Scientist: The target is a chalcone isomerase domain-containing protein from Chryseobacterium.

Target sequence: MKNVFMLALIFCASFCFAQKEDLKKTIKEESIGGSLDFTKTIEEKYSSAPFIRFGDILYNKKDFAILFWGAKVKHLGIESLDEAIKLWEEIHKKKLTKSENKALKTGFETKFE

Starting binder: EAAEAFFNPLTEMLAFYARSPRAFIDFLRQSAENRALMRKALQDYLRRRQKSGRPLTPKEKAIFEEIDEHLDAADAADQ

Structure prediction before any mutation:
């Protein structure tokens, strides 16, 4: 009977892993040039602005697009900031700068209605 | 959502600077790119004031000089 219970646990873990990998795959596919690439959206919406104020912090538009990405991946089901950071760095093949990290954190932790 | 952007109003930028100068200083210290953005924004504003025939007031000029000092200080800190 323990073999059946262990097989069920392995199967459930495999299903959860597959669902999480499907979410990450979608995010990877949509973050550059897709529906989760907010660089164009921010540039079009704020085309006359050189930088953006959000709360008491100033952001360049590139960093503000990262803020929006952070909020969106949180909404889509990414569970932790560390996971979002790793995913962003994998997608863009570079490490977040200090300002980019702050923007991602702010977006991930902000409640949007 | 509560996002606010500068739409090119110096008065909003000056009011925000007066209220929270640390936010400007922090932004400028983040990168040379941010300093270039600020310099371009100030130059673009000056160009628009010249086109409209309205010179900077002494108060506005003093604030621009303060922001320039912060720009120079942030450049020096990166060295």
């Amino acid at each position: 009977m323990k073999n059946v219970f262990m097989l069920a646990l392995i199967f459930c873990a495999s299903f959860c892993f597959a669902q999480k990998e499907d979410l990450k795959k979608t995010i990877k596919e949509e973050s550059i040039g897709g529906s989760l690439d907010f660089t164009k959206t921010i540039e079009e919406k704020y085309s006359s602005a050189p930088f953006i104020r959000f709360g008491d912090i100033l952001y360049n538009k590139k960093d503000f697009a990262i803020l929006f990405w952070g909020a969106k991946v949180k909404h889509l089901g990414i569970e932790s900031l560390d996971e979002a950071i790793k995913l962003w760095e994998e997608i863009h093949k570079k490490k977040l700068t200090k300002s980019e990290n702050k923007a991602l954190k702010t977006g991930f932790e902000t409640k949007f209605e | 959502e509560a996002a606010e952007a500068f739409f090119n109003p110096l008065t909003e930028m000056l009011a925000f600077y007066a209220r929270s100068p640390r936010a400007f200083i922090d932004f400028l210290r983040q990168s040379a790119e941010n300093r270039a953005l600020m310099r371009k924004a100030l130059q673009d504003y000056l160009r628009r004031r010249q086109k409209s025939g309205r010179p900077l007031t002494p108060k506005e000029k003093a604030i621009f000089e303060e922001i320039d000092e912060h720009l120079d200080a942030a450049d020096a800190a990166d060295q």

Colleague: All structures and outcomes here are computed predictions, not experimental measurements.

Scientist: How does the first trial, N34E+L37I, fare?

Colleague: It ranks far worse than the starting design, our baseline. Binder Asn34 originally hydrogen-bonds to target Asn60, while binder Leu37 only grazes the surface. The variant cannot be placed reliably, so neither substitution can be singled out.

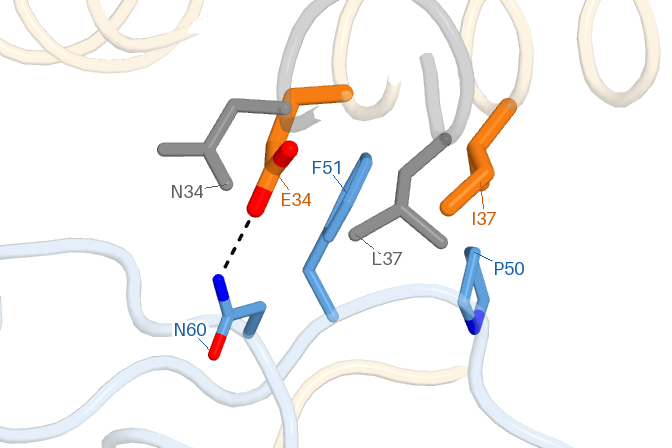
N34E+L37I near target Pro50, Phe51 and Asn60, with old side chains gray, new ones orange and target residues blue. The close-ups each come from a single predicted structure, whose polar contacts are dashed; the description keeps to bonds found in a majority of the models.

Scientist: What about F27M, in the binder's second helix?

Colleague: Predicted affinity is much lower, with no dependable binding geometry. Binder Phe27 rests against target Phe51, Leu58, Tyr59 and Asn60. Methionine is also hydrophobic, but its flexible chain probably cannot replace a broad, rigid ring.

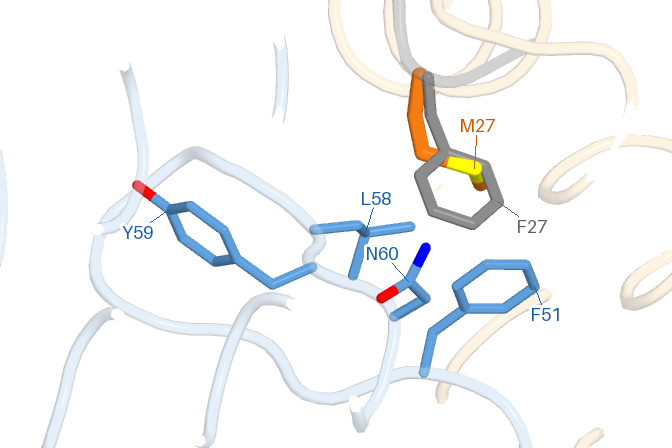
F27M beside target Phe51, Leu58, Tyr59 and Asn60.

Scientist: And F27A?

Colleague: That is predicted to be strongly deleterious, and the binder's placement is again uncertain. Alanine removes the whole ring, presumably leaving that largely hydrophobic target patch uncovered.

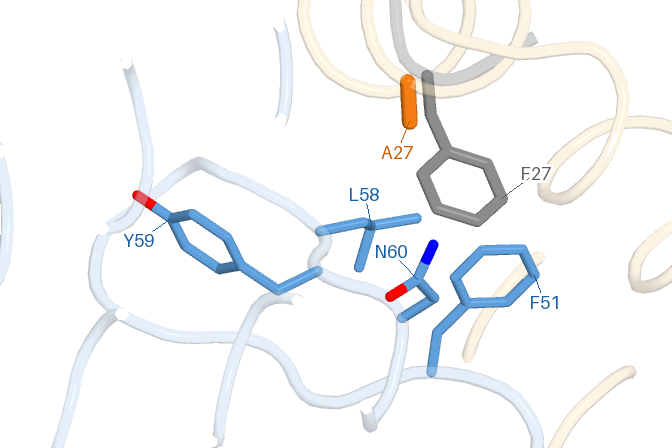
F27A with target Phe51, Leu58, Tyr59 and Asn60.

Scientist: What does F16Y+F27Q do?

Colleague: It ranks far worse, without a trustworthy complex to inspect. Binder Phe16, in the first helix, normally lies against target Arg53, Asp56 and Leu58. A polar glutamine in place of binder Phe27 is a plausible cause, though the tyrosine's effect is not isolated.

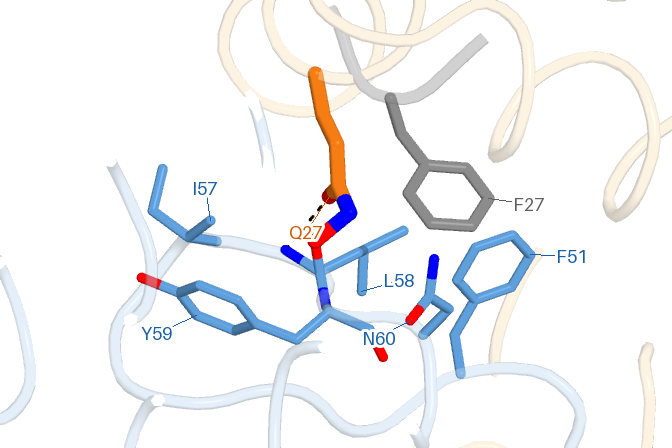
F27Q among target Phe51, Ile57, Leu58, Tyr59 and Asn60.

Scientist: How about A5I, in the binder's N-terminal loop?

Colleague: It is predicted to be neutral, so the baseline stays. Alanine touches target Tyr46; the larger isoleucine also reaches target Phe54 and Phe64, and binder Phe6 gains contact with target Arg53. The extra packing brings no evident advantage.

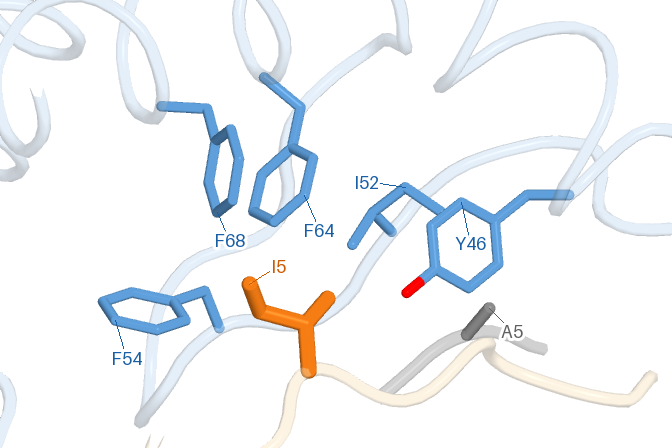
A5I near target Tyr46, Phe54 and Phe64, with the old binder overlaid on the new pose.

Scientist: What happens with F6E+N8I, in the binder's strand?

Colleague: The pair ranks better and becomes the baseline. Binder Phe6 gives up packing on target Phe51 and Leu58, and its replacement, Glu6, forms a salt bridge and a backbone hydrogen bond with target Arg53. Binder Glu4 loses its own bridge to that arginine. Where binder Asn8 has no stable contact, Ile8 packs against target Phe51 and bonds to its backbone. This suggests better pairing with the target's strand, which would suit a beta-branched isoleucine, but the credit belongs to the pair.

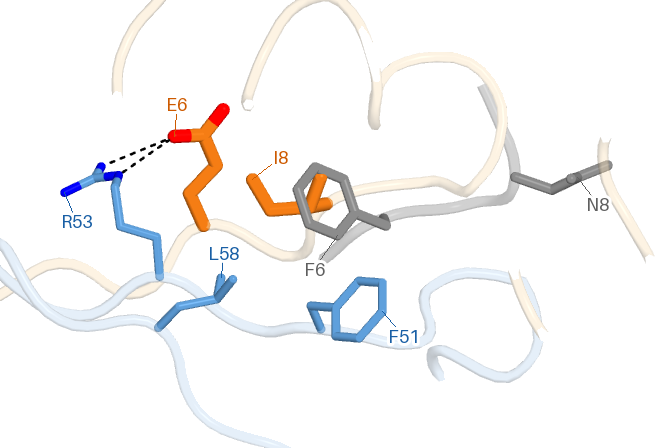
F6E+N8I by target Phe51, Arg53 and Leu58, with the old binder overlaid on the new pose.

Scientist: And P9T+Q30D on top of that?

Colleague: Predicted affinity is higher, and both are carried forward. In the binder's loop, Pro9 only brushes target Ser48 and Ala49, whereas Thr9 settles against Ala49. In its second helix, Gln30 touches target Ser99, whereas the negatively charged Asp30 forms a salt bridge with target Lys102. Binder Phe7 also gains contact with target Lys45 and Lys61. Either substitution could supply the benefit.

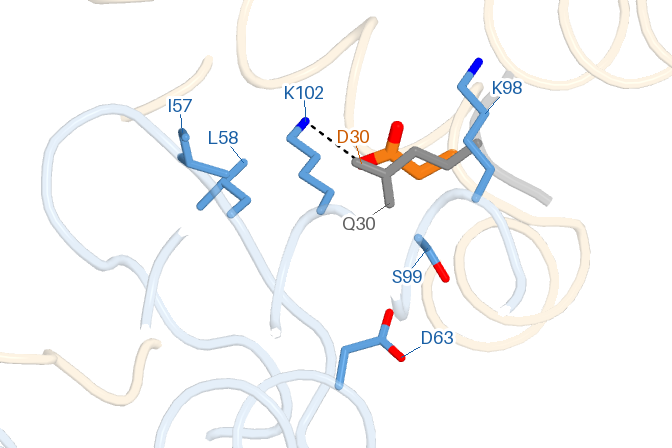
Q30D near target Lys98, Ser99 and Lys102.

Scientist: What comes of E4D+N34T?

Colleague: It ranks far worse. Binder residue 4 moves from target Val4 and Met6 to Phe54, while binder Ala3 loses target Phe54 and Phe112. In the binder's third helix, Thr34 keeps the hydrogen bond to target Asn60 and adds contact with Phe51. The rearranged loop may be costly, but the contacts do not settle the cause.

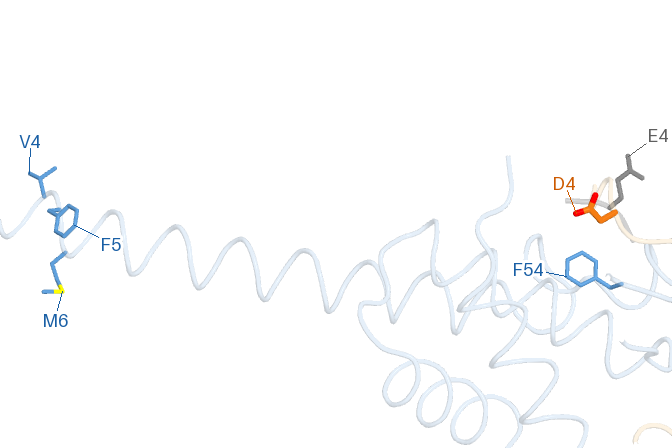
E4D with target Val4, Phe5, Met6 and Phe54.

Scientist: What about E1Q, at the binder's N-terminus?

Colleague: It is predicted to be beneficial and joins the baseline. Both side chains only skim target Glu113, so the contacts offer little explanation. Removing a negative charge near that glutamate may ease repulsion.

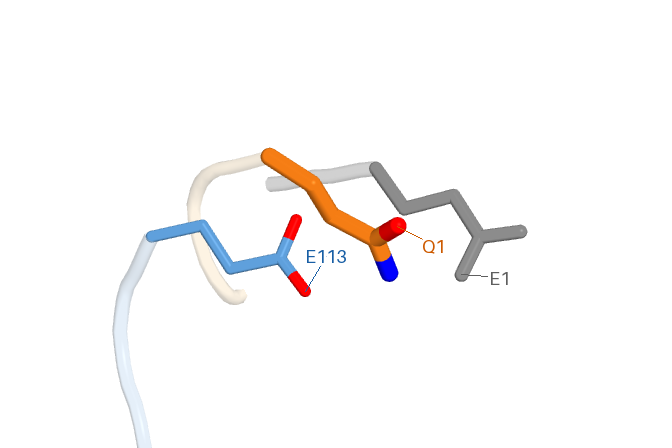
E1Q beside target Glu113.

Scientist: How does A2N+F7E do?

Colleague: Predicted affinity is much lower. Binder residue 2 has no lasting contact either way. Binder Phe7 nestles among target Ile42, Lys45, Tyr46, Ile52 and Lys61; of those, Glu7 keeps only Tyr46, while hydrogen-bonding to target Ser48 and the Ala49 backbone. These polar bonds apparently cannot repay the loss of a ring packed against hydrophobic side chains and lysine stems.

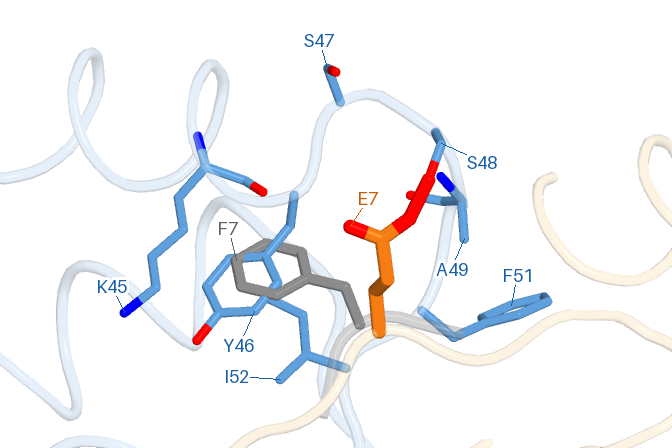
F7E among target Lys45, Tyr46, Ser48, Ala49 and Ile52.

Scientist: And A5I+S20H?

Colleague: That ranks worse. Binder Ile5 adds target Phe54 to alanine's contact with Phe64, and binder His20 reaches target Asp56 from a loop where serine has no steady partner. Binder Ala3 loses target Phe112. Since A5I alone is neutral on an earlier baseline, histidine is a suspect, but the changed background leaves that open.

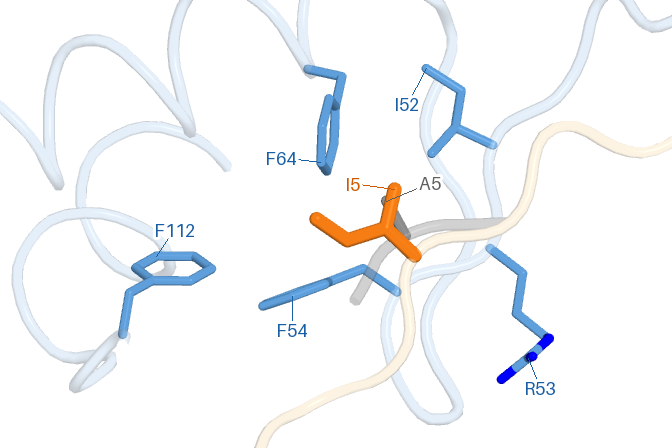
A5I near target Phe54, Phe64 and Phe112.

Scientist: What does E6R+I8F give?

Colleague: It is predicted to be deleterious. Binder Arg6 keeps the backbone bond to target Arg53 but loses the salt bridge. Binder Phe8 touches target Leu58, giving up isoleucine's packing and backbone bond with target Phe51. Reversed charge and poorer strand pairing may both contribute.

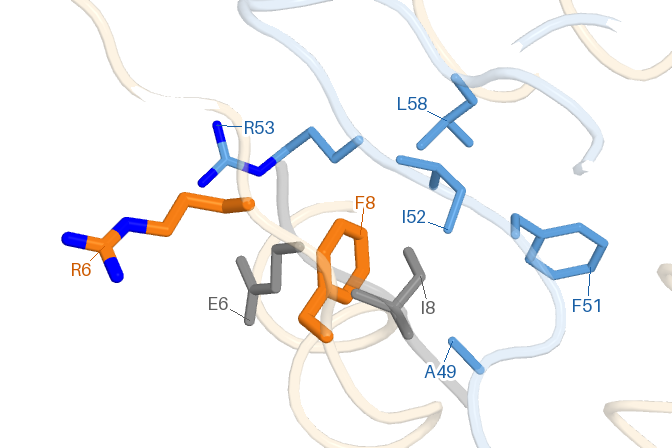
E6R+I8F alongside target Phe51, Arg53 and Leu58.

Scientist: How about A23R+F27M, both in the second helix?

Colleague: The pair ranks far worse. Binder Arg23 forms a salt bridge with target Asp56, which alanine hardly reaches. However, binder Met27 keeps target Phe51 and Leu58 while losing Tyr59, and binder Ile8 loses its backbone bond. As with F27M alone, the missing ring is a likely cost, and the new bridge does not rescue the design.

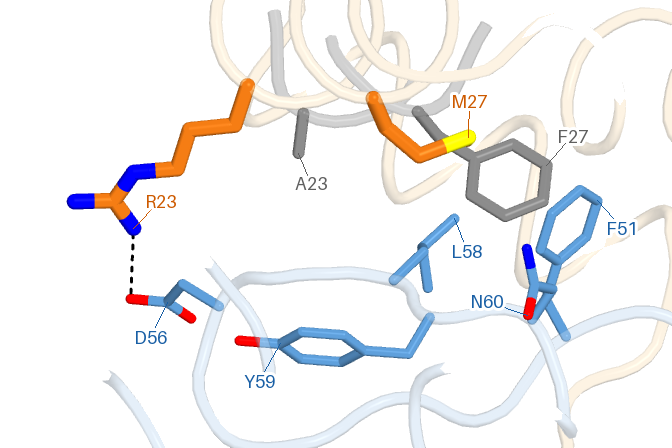
A23R+F27M with target Phe51, Asp56, Leu58 and Tyr59.

Scientist: And F27Y?

Colleague: Predicted affinity is lower. Tyrosine touches the same target residues, Phe51, Leu58 and Tyr59, although binder Ala3 loses target Phe112. The local contacts do not explain the drop; perhaps the added hydroxyl is costly to bury.

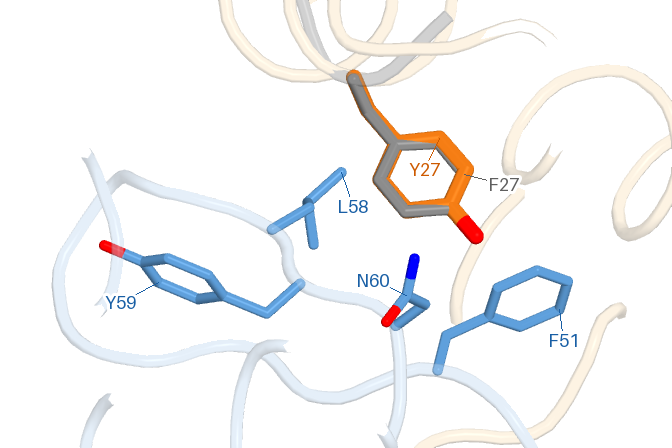
F27Y against target Phe51, Leu58, Tyr59 and Asn60.

Scientist: What is the result of A5I+F7G?

Colleague: It is predicted to be strongly deleterious. Binder Ile5 again adds target Phe54, but Gly7 has no side chain to fill the space between target Ile42, Tyr46 and Ile52. Glycine may also loosen the binder's strand. Together with the F7E trial, this points to binder Phe7 as an anchor, though neither trial changes it alone.

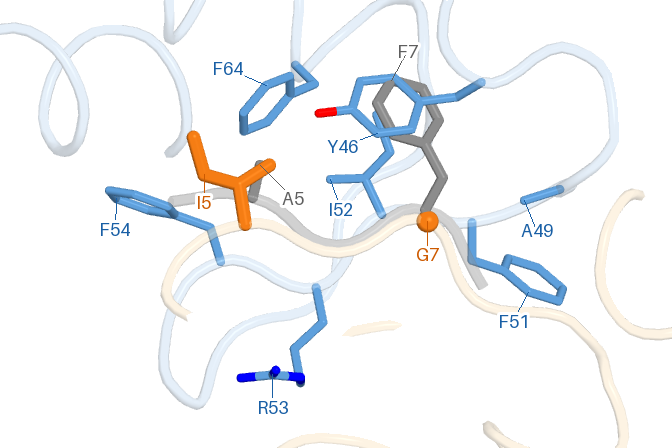
A5I+F7G near target Tyr46, Ile52, Phe54 and Phe64.

Scientist: What about L37Y+M38I, in the third helix?

Colleague: It ranks far worse. In this baseline, binder Leu37 lies against target Phe51 and Asn60; tyrosine keeps only Phe51. Binder residue 38 touches target Phe51 either way, while binder Phe7 loses target Lys45 and Lys61. A bulkier ring beside a beta-branched residue may fit this helix poorly.

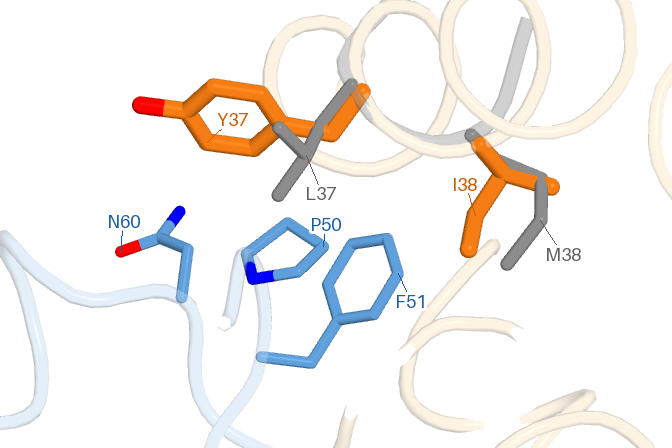
L37Y+M38I by target Pro50, Phe51 and Asn60.

Scientist: And E4P+L37A?

Colleague: Predicted affinity is much lower, and the binder shifts on the target. Binder Pro4 packs against target Phe54 and Phe64, where glutamate now only grazes Arg53 and Phe54. Binder Ala37 loses target Asn60 and scarcely reaches Phe51, and binder Ala3 loses target Phe54 and Phe112. Either a stiffened loop or the missing leucine could be responsible.

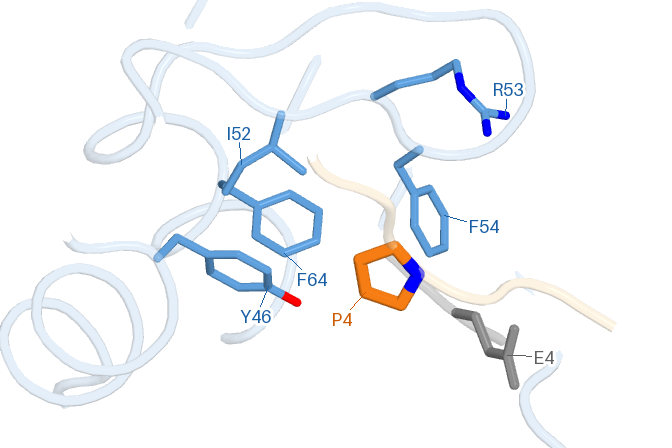
E4P among target Arg53, Phe54 and Phe64.

Scientist: Which design is best overall?

Colleague: The one carrying E1Q+F6E+N8I+P9T+Q30D. It ranks far better than the start, and its interface is predicted with confidence.

Final binder: QAAEAEFITLTEMLAFYARSPRAFIDFLRDSAENRALMRKALQDYLRRRQKSGRPLTPKEKAIFEEIDEHLDAADAADQ

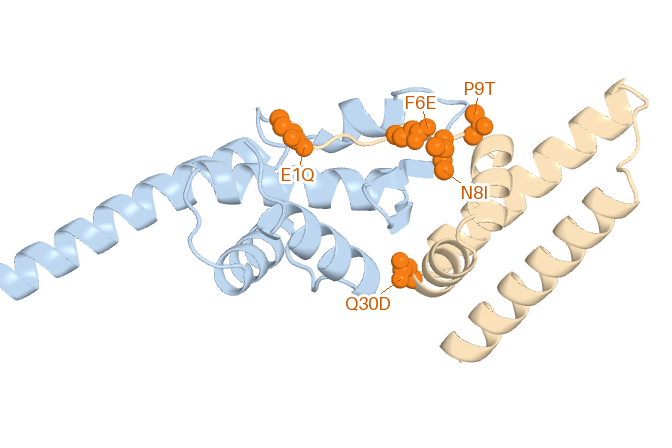
The final complex, with the target pale blue, the binder pale orange and side chains that differ from the start as orange spheres.

Scientist: So what does this target want from a binder?

Colleague: The predictions favor a short binder strand paired with the backbone of target Phe51 and Arg53. It carries an acidic Glu6 facing that arginine, an aromatic Phe7 reaching target Ile42, Tyr46 and Ile52, and a branched, hydrophobic Ile8. They also favor hydrophobic cover over target Phe51 and Leu58, with phenylalanine at binder position 27 supported by binder Met13, Phe16, Leu37 and Met38.

Around that core, the favored design pairs binder Asp30 with target Lys102, binder Glu33 with target Lys62, and binder Asn34 with target Asn60. It also has an uncharged Gln1 and a small Thr9.

The predictions argue against replacing binder Phe27, even with tyrosine. With less certainty, because the substitutions come in pairs, they disfavor removing the ring at binder position 7, reversing the charge at 6 or resizing 37. New contacts at the rim do not appear to make up for a disturbed core.